Edits to an antibody Fv directed at a bacterial translation initiation factor

A tryptophan set in a helix is the most distinctive residue of the site examined here, on a bacterial translation initiation factor. Around it lie other aromatic side chains, several charged ones and a loop containing glycine.

Target sequence: MVLQYERSGRGGKEVTILKGQWLESQEMRYREALLKEMKKALGTGGACEERTVVLQGDRRETAKAWLIKQGFTTN

Starting Fv: VH: EVQLVESGGGLVQPKGSLKLSCAASGFTFSDYIMNWVRQAPGKGLEWVARIRSKSNNYATYYADSVKDRFTISRDDSQSMLYLQMNNLKTEDTAMYYCVRNDPLDPGSNFLTYARYWGQGTLVTVSA VL: DIQMTQSTSSLSASLGDRVTISCRASQDVSIRFNWYQQKPDGTVKVLIYYADRLQSGVPSRFSGSGSGTDYSLTISNLEQEDIATYFCQQTVGYSSTFGGGTKLEIK

A model of the two together, with the target as the first chain:
Amino acid sequence: MVLQYERSGRGGKEVTILKGQWLESQEMRYREALLKEMKKALGTGGACEERTVVLQGDRRETAKAWLIKQGFTTN
Amino acid sequence: EVQLVESGGGLVQPKGSLKLSCAASGFTFSDYIMNWVRQAPGKGLEWVARIRSKSNNYATYYADSVKDRFTISRDDSQSMLYLQMNNLKTEDTAMYYCVRNDPLDPGSNFLTYARYWGQGTLVTVSA
Amino acid sequence: DIQMTQSTSSLSASLGDRVTISCRASQDVSIRFNWYQQKPDGTVKVLIYYADRLQSGVPSRFSGSGSGTDYSLTISNLEQEDIATYFCQQTVGYSSTFGGGTKLEIK
């Protein structure tokens, strides 16, 4: 799983973008399931995009910690 | 072909100890989360313990019913899973299964299921 | 821990029937939900993983459905080999829990 911070191109809003081979190869509903759990665990908003999951704000540290707890490897 | 073969079951008295082994073959053992699941006679399945891969620092987890009495461990060089059981009780009587969890992504616990099960080894705790 | 409840512990049906086995979780488990079959000889295998994905080698007469807290396993056109006990499982946390099982018998 790769986490990428971004602000430009999002109307000035900070986001954390989740990418990865597993995530990109899954049907939308599996990305939605991951997003639902992360929103609850991290207390943040977000959305599923075609190949990624997007979290509101700079969540790189907290999202990495949670993902590692789930057994994912991160950047 | 994935194979999981349990051994080390037997008859033991209460407060005794027993160590179970599971020989794994047919896959890269070090990449997978491994579990012990048990079934008391005439009862349902009960998860007992889990040990994660080396990349997750071999983190271990236990059911409350066995915490502080049982220790799960692994030897990746020999593809072996172990369960050390101490201070055994009559309620620990069960068939013990070695189980490999498969994730959607190797080394992940996110979407996981118990894909491969051994045939089990019977532990009987009786006075 | 998340409690998994299979309210029906035993079920009898006839060959060719459609059978539905239910499981309820004490909280939302999303798609972290699986179904297992245990044959009378004690062998256990996964039937359905991630709520509705059929494991390779499992007959297409098995299907899974549900979301949130309520899940079902459906067996269409019941066959003799389907005599077994069926367990649901959640995998949300580090501890996985199983339902109590539903024993299926054929009349």

All structures and outcomes came from computation, and none from an assay. HC and LC denote the binder's heavy and light chains, each numbered sequentially rather than by an antibody scheme. Each design was made from, and compared with, the best one so far, called the template.

Design 1. The HC N109G variant was predicted to bind more strongly than the starting Fv, and became the template. The starting Fv could not be placed on the target with confidence, whereas the variant could, with this CDR-H3 glycine grazing target Q70 and G71. Since glycine contributed little contact, the gain may have come from a change in how the loop could lie.

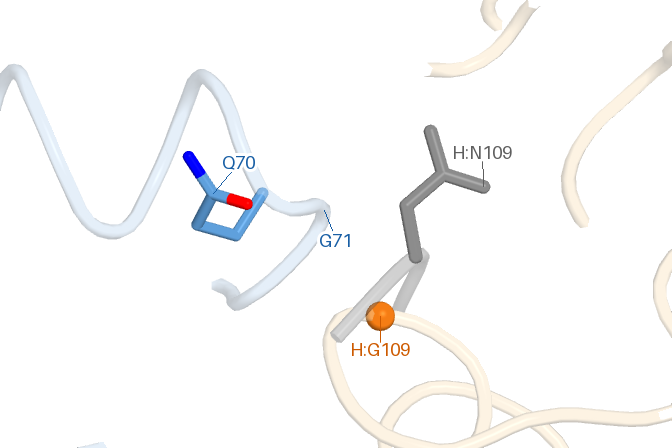
HC N109G beside target Q70 and G71, with the old side chain gray, the new one orange and target residues blue. In every panel, a dashed line is a polar contact in that particular model; some don't hold up in repeat predictions, and the text doesn't count them.

Design 2. The binder was altered by LC V92Y, and its predicted grip loosened. The CDR-L3 valine had made no lasting contact, and with tyrosine the binding mode became uncertain. The contacts offered no explanation.

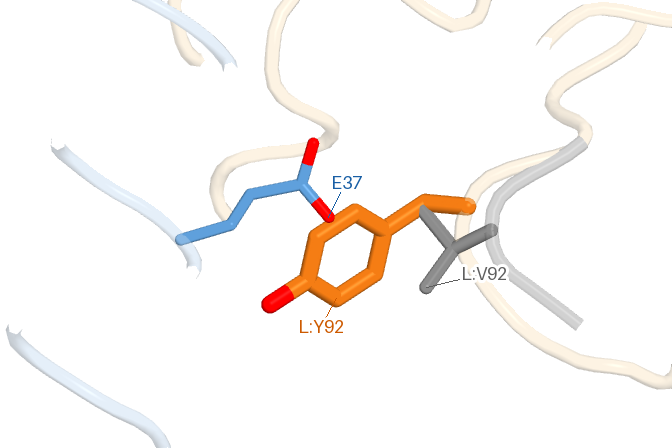
LC V92Y with target E37.

Design 3. The computed affinity of the HC R52F variant came out behind the template's. The CDR-H2 arginine had rested on target G71 and hydrogen-bonded to its backbone, and the variant had no reliable pose. Phenylalanine cannot donate that side-chain bond, on which this template may have depended.

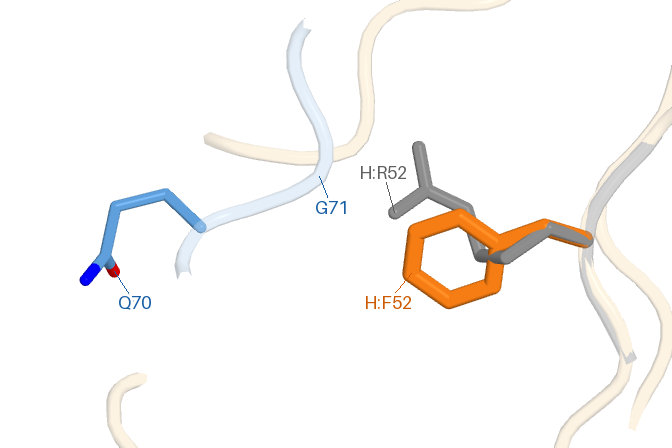
HC R52F overlaid on the template's pose, with target Q70 and G71.

Design 4. When HC S55A and LC V92Y were applied, modelled binding weakened greatly. The CDR-H2 serine had only brushed target T73, and the valine had no steady partner. The variant could not be placed reliably, and so little lost contact did not account for the drop.

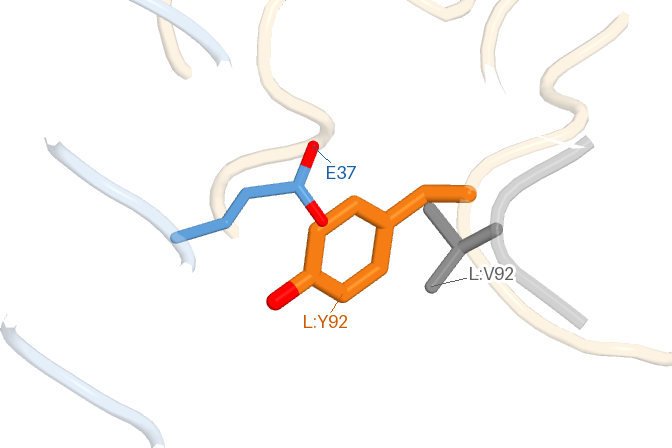
LC V92Y shown with target E37.

Design 5. HC R52S/S55D with LC D28W/D52F, compared for predicted binding, left a large advantage to the template. No dependable pose emerged. The edits removed the HC R52 side chain that bonded to target G71, along with the aspartates forming salt bridges from LC D28 (CDR-L1) to target K36 and LC D52 (CDR-L2) to target R29. Aromatic rings cannot replace such charge pairs, though no edit could be singled out.

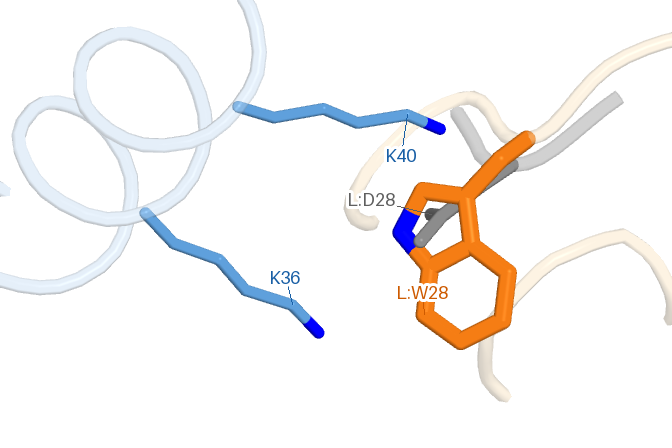
LC D28W overlaid on the template's pose, with target K36 and K40.

Design 6. With HC D105Y/S108T, predicted binding came out stronger, and this became the template. In CDR-H3, the aspartate had grazed target G71 and the serine had held nothing steadily. The tyrosine lay against target W22 and F72 and bonded to the target T73 backbone, while the threonine packed against target Q70, G71 and F72. The pose shifted, bringing HC L104 onto target W22 and Y30, and HC N56 replaced LC Y94 in bonding to the target K69 backbone. Covering the aromatic patch with nonpolar surface probably explained the pair's benefit.

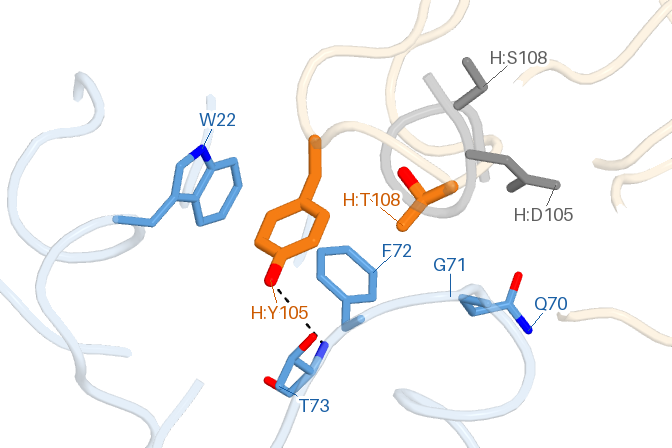
HC D105Y/S108T with target W22, Q70, G71, F72 and T73, the old binder overlaid on the new pose.

Design 7. The variant carrying HC Y105S/F110W and LC R53K/V92T was expected to bind on par with the template, which was kept. HC S105 exchanged the tyrosine's contacts for a hydrogen bond to target W22. In CDR-H3, HC W110 retained the phenylalanine's packing on target W22, A33, L34, E37 and F72, reached target Y30, and bonded to target E37 and the Q70 backbone. In CDR-L2, LC K53 lost the arginine's bond to target Y30 but eased its like-charge approach to target R29. LC T92 stayed unengaged. Gains and losses may have cancelled.

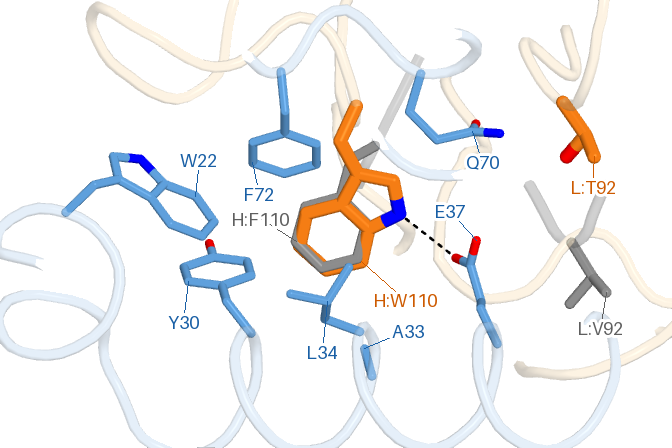
HC F110W and LC V92T with target residues including W22, Y30, L34, E37 and F72.

Design 8. The binder received HC A114F and LC D28E, and its modelled hold slackened. Neither residue at HC 114, in CDR-H3, engaged the target, and the glutamate preserved the salt bridge to target K36. Elsewhere, HC Y105 lost its bond to the target T73 backbone, but the cause of the decline remained unclear.

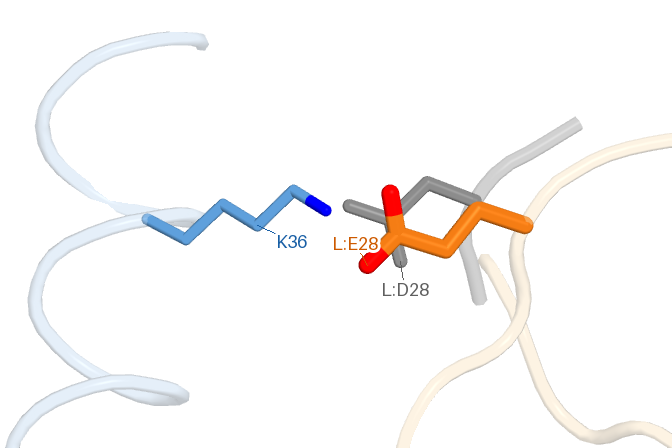
LC D28E with target K36.

Design 9. The predicted affinity of the LC A51E/V92Y variant came out ahead, making it the template. Both positions had lacked steady contacts; now the CDR-L2 glutamate formed a salt bridge with target R29 and the tyrosine packed against target E37. LC S30 also engaged target E37, and HC G109 bonded backbone to backbone with target Q70, while HC N56, Y105 and T108 gave up some contacts. LC V92Y had been unfavorable in design 2, so its value apparently depended on the new pose or the accompanying edit.

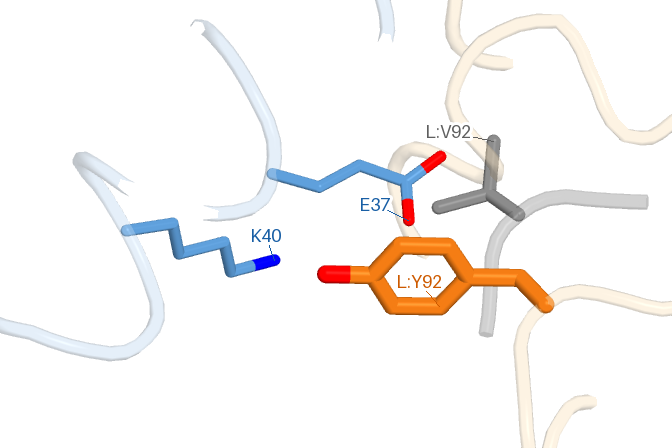
LC V92Y with target E37 and K40.

Design 10. When HC T108S was applied, computed binding weakened sharply. Threonine had packed against target G71 and F72, whereas serine only skimmed them and target Q70. The residues differ by one methyl group, which presumably supplied the close fit against this loop.

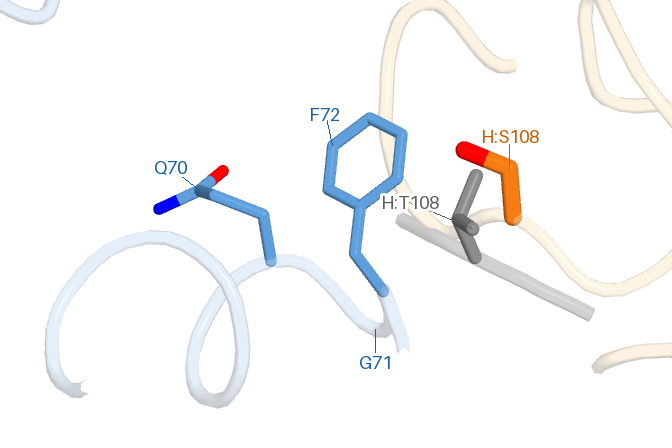
HC T108S with target Q70, G71 and F72.

Design 11. For HC N56D with LC S30N, the predicted advantage lay heavily with the template. In CDR-H2, the asparagine had brushed target I68 and G71, and the aspartate reached only G71. In CDR-L1, LC N30 kept the serine's hydrogen bond to target E37 but traded packing there for packing and a backbone bond at target A33. These modest changes did not explain so large a loss.

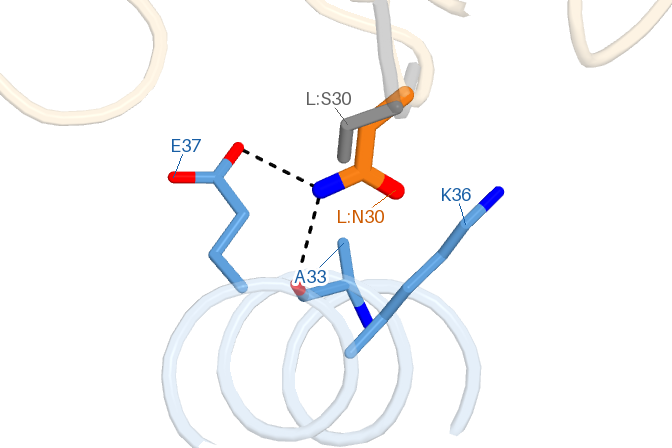
LC S30N with target A33, K36 and E37.

Design 12. With HC R52E/Y105T/T108L and LC Y50E, predicted binding came out far weaker. The variant lacked a trustworthy pose. In the template, HC R52 had bonded to the target K69 backbone, HC Y105 and T108 had covered target W22, G71 and F72, and LC Y50 in CDR-L2 had packed against target Y30. Losing both aromatic rings was a plausible cause, though it was not isolated.

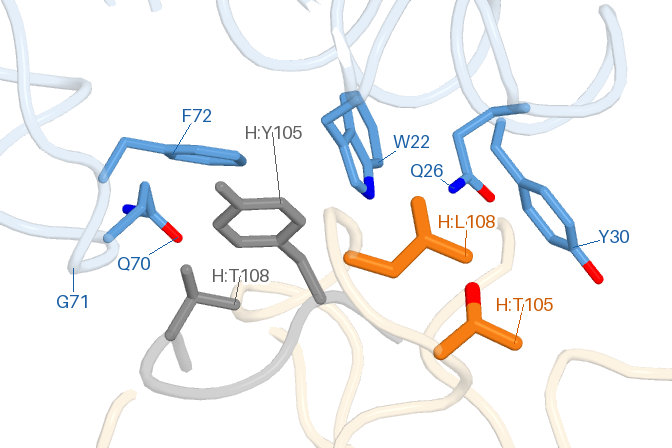
HC Y105T/T108L overlaid on the template's pose, with target residues including W22, Y30, G71 and F72.

Design 13. The variant with HC N56I/F110Q and LC D28E/E51D was expected to bind far more weakly than the template. Its placement was uncertain. HC N56 had been marginal, and both LC edits preserved the charges paired with target K36 and R29. HC F110 had sat against target W22, L34 and F72, so a polar glutamine in that hydrophobic spot was the likeliest, though unproven, cause.

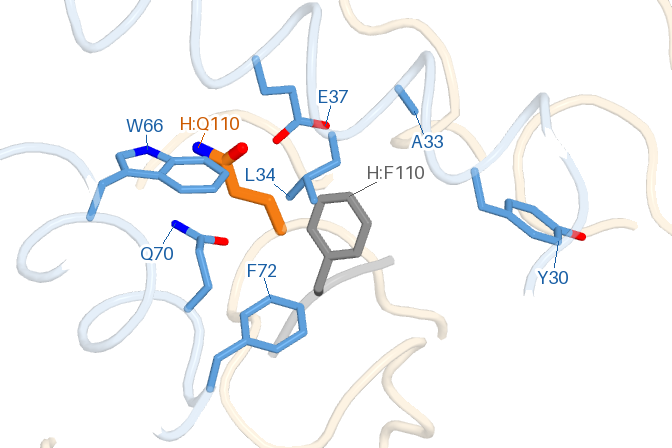
HC F110Q overlaid on the template's pose, with target residues including Y30, L34, W66 and F72.

Design 14. The binder was altered by HC G107Y/F110L and LC S30P/R53E, and its predicted grip loosened greatly. No convincing pose remained. The edits put bulk where a CDR-H3 glycine had grazed target G71, removed the ring at HC 110 and the hydroxyl bonded to target E37, and reversed the charge of LC R53, which had paired with target E27. Any of these could have contributed.

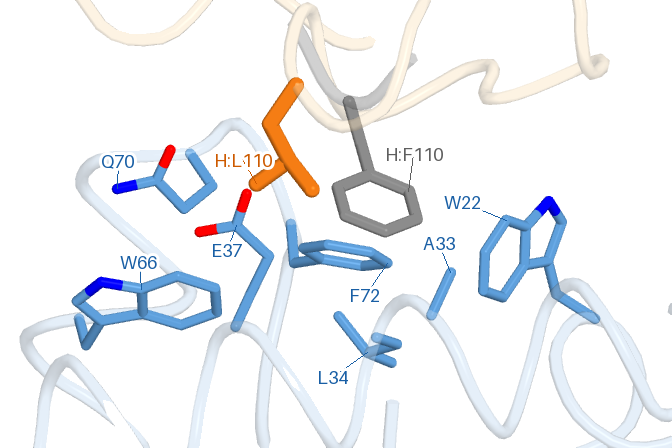
HC F110L with target residues including W22, L34, W66 and F72.

Design 15. The computed affinity of the variant with HC G109E and LC Y92W came out far behind. The glutamate lost glycine's backbone bond to target Q70 and only grazed Q70 and G71, while the tryptophan barely reached target E37, where tyrosine had packed. Both larger residues seemed to fit less closely, but their effects could not be separated.

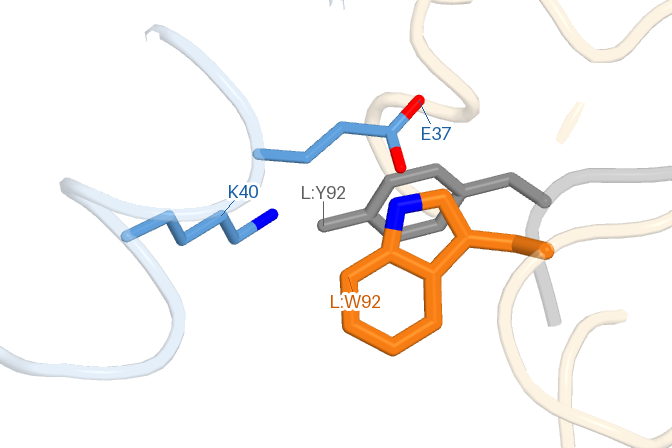
LC Y92W with target E37 and K40.

Design 16. When HC R52F/G109T and LC D28E/S95A were applied, modelled binding strengthened, and the variant became the template. HC F52 exchanged arginine's bond to the target K69 backbone for packing on target Q70 and G71. HC T109 kept the backbone bond to target Q70 and added hydrogen bonds to its backbone and side chain, as a short hydroxyl-bearing residue can. LC E28 still paired with target K36, and LC 95 in CDR-L3 remained unengaged. HC N56 settled onto target G71, while LC E51 lost its salt bridge. No edit could be credited alone, but HC R52F, unfavorable in design 3, was accommodated here.

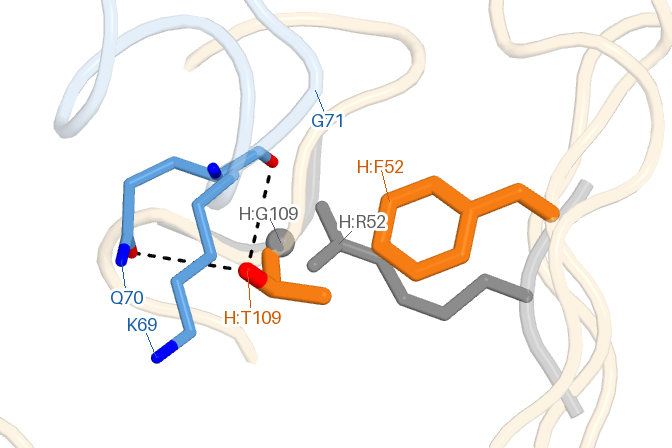
HC R52F/G109T with target K69, Q70 and G71.

Design 17. HC R115K with LC Y94M, compared for predicted binding, gave roughly a tie, and the template stayed. Neither basic residue at HC 115, in CDR-H3, held the target. The CDR-L3 methionine packed against target K69, where tyrosine had no steady contact, without evident benefit.

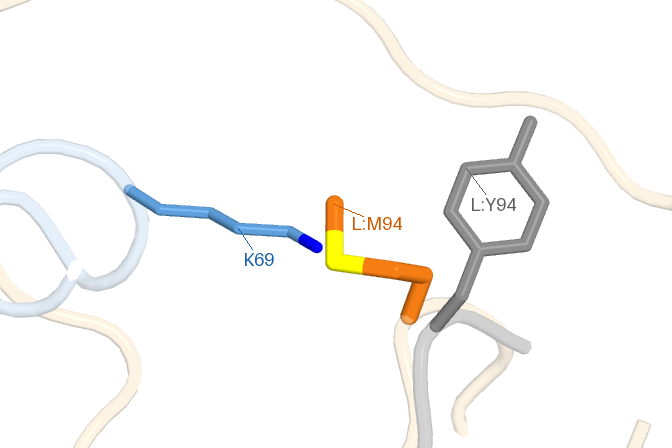
LC Y94M with target K69.

Design 18. With HC A114F, predicted binding came out about equal to that of the template, which was retained. Neither alanine nor phenylalanine made lasting contact with the target, consistent with a position outside the interface.

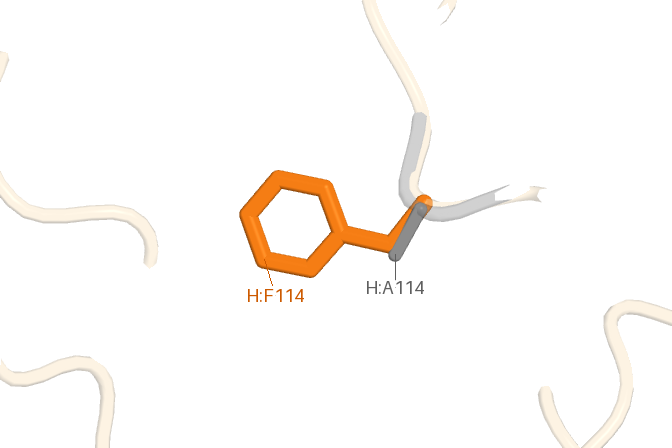
HC A114F, with no target residue near enough to be drawn.

Design 16 was the best overall, differing from the start by HC R52F/D105Y/S108T/N109T and LC D28E/A51E/V92Y/S95A. It was predicted to bind far better than the starting Fv, although its modelled interface was only moderately confident.

Final Fv: VH: EVQLVESGGGLVQPKGSLKLSCAASGFTFSDYIMNWVRQAPGKGLEWVARIFSKSNNYATYYADSVKDRFTISRDDSQSMLYLQMNNLKTEDTAMYYCVRNDPLYPGTTFLTYARYWGQGTLVTVSA VL: DIQMTQSTSSLSASLGDRVTISCRASQEVSIRFNWYQQKPDGTVKVLIYYEDRLQSGVPSRFSGSGSGTDYSLTISNLEQEDIATYFCQQTYGYASTFGGGTKLEIK

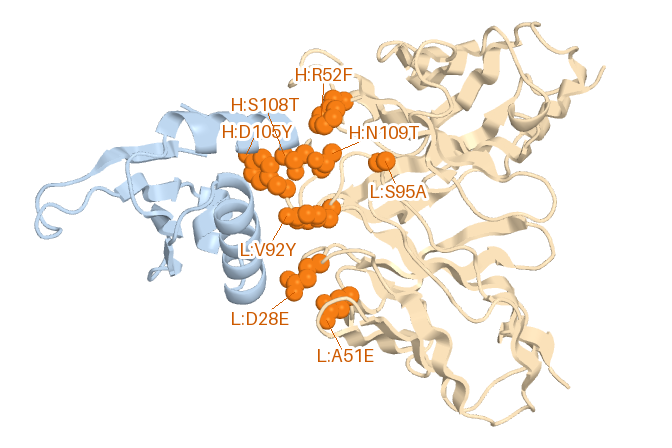
The final complex, with the target pale blue, the binder pale orange and side chains that differ from the start as orange spheres.

The predictions favored a hydrophobic CDR-H3 covering target W22, Y30, L34 and F72, with leucines at HC 104 and 111 and aromatic rings at HC 105 and 110. Tryptophan at HC 110 with serine at HC 105 was tolerated in one combination. Along the loop from target Q70 to F72, they favored threonine at HC 108 for packing, threonine at HC 109 for hydrogen bonding and, in the final setting, phenylalanine at HC 52. The light chain supplied complementary charges: acids at LC 28 and 52 for target K36 and R29, and arginines at LC 32 and 53 for target E37 and E27. LC S30 and Y92 also met target E37, while LC I31 and Y50 lay against target Y30.

The clearest change to avoid was serine at HC 108. Designs that removed the ring at HC 110, placed glutamate at HC 109 or stripped these complementary charges also fared poorly in prediction, though always alongside other edits. Extra contacts did not guarantee a predicted gain, and an edit unfavorable on one template could belong to an improvement on another.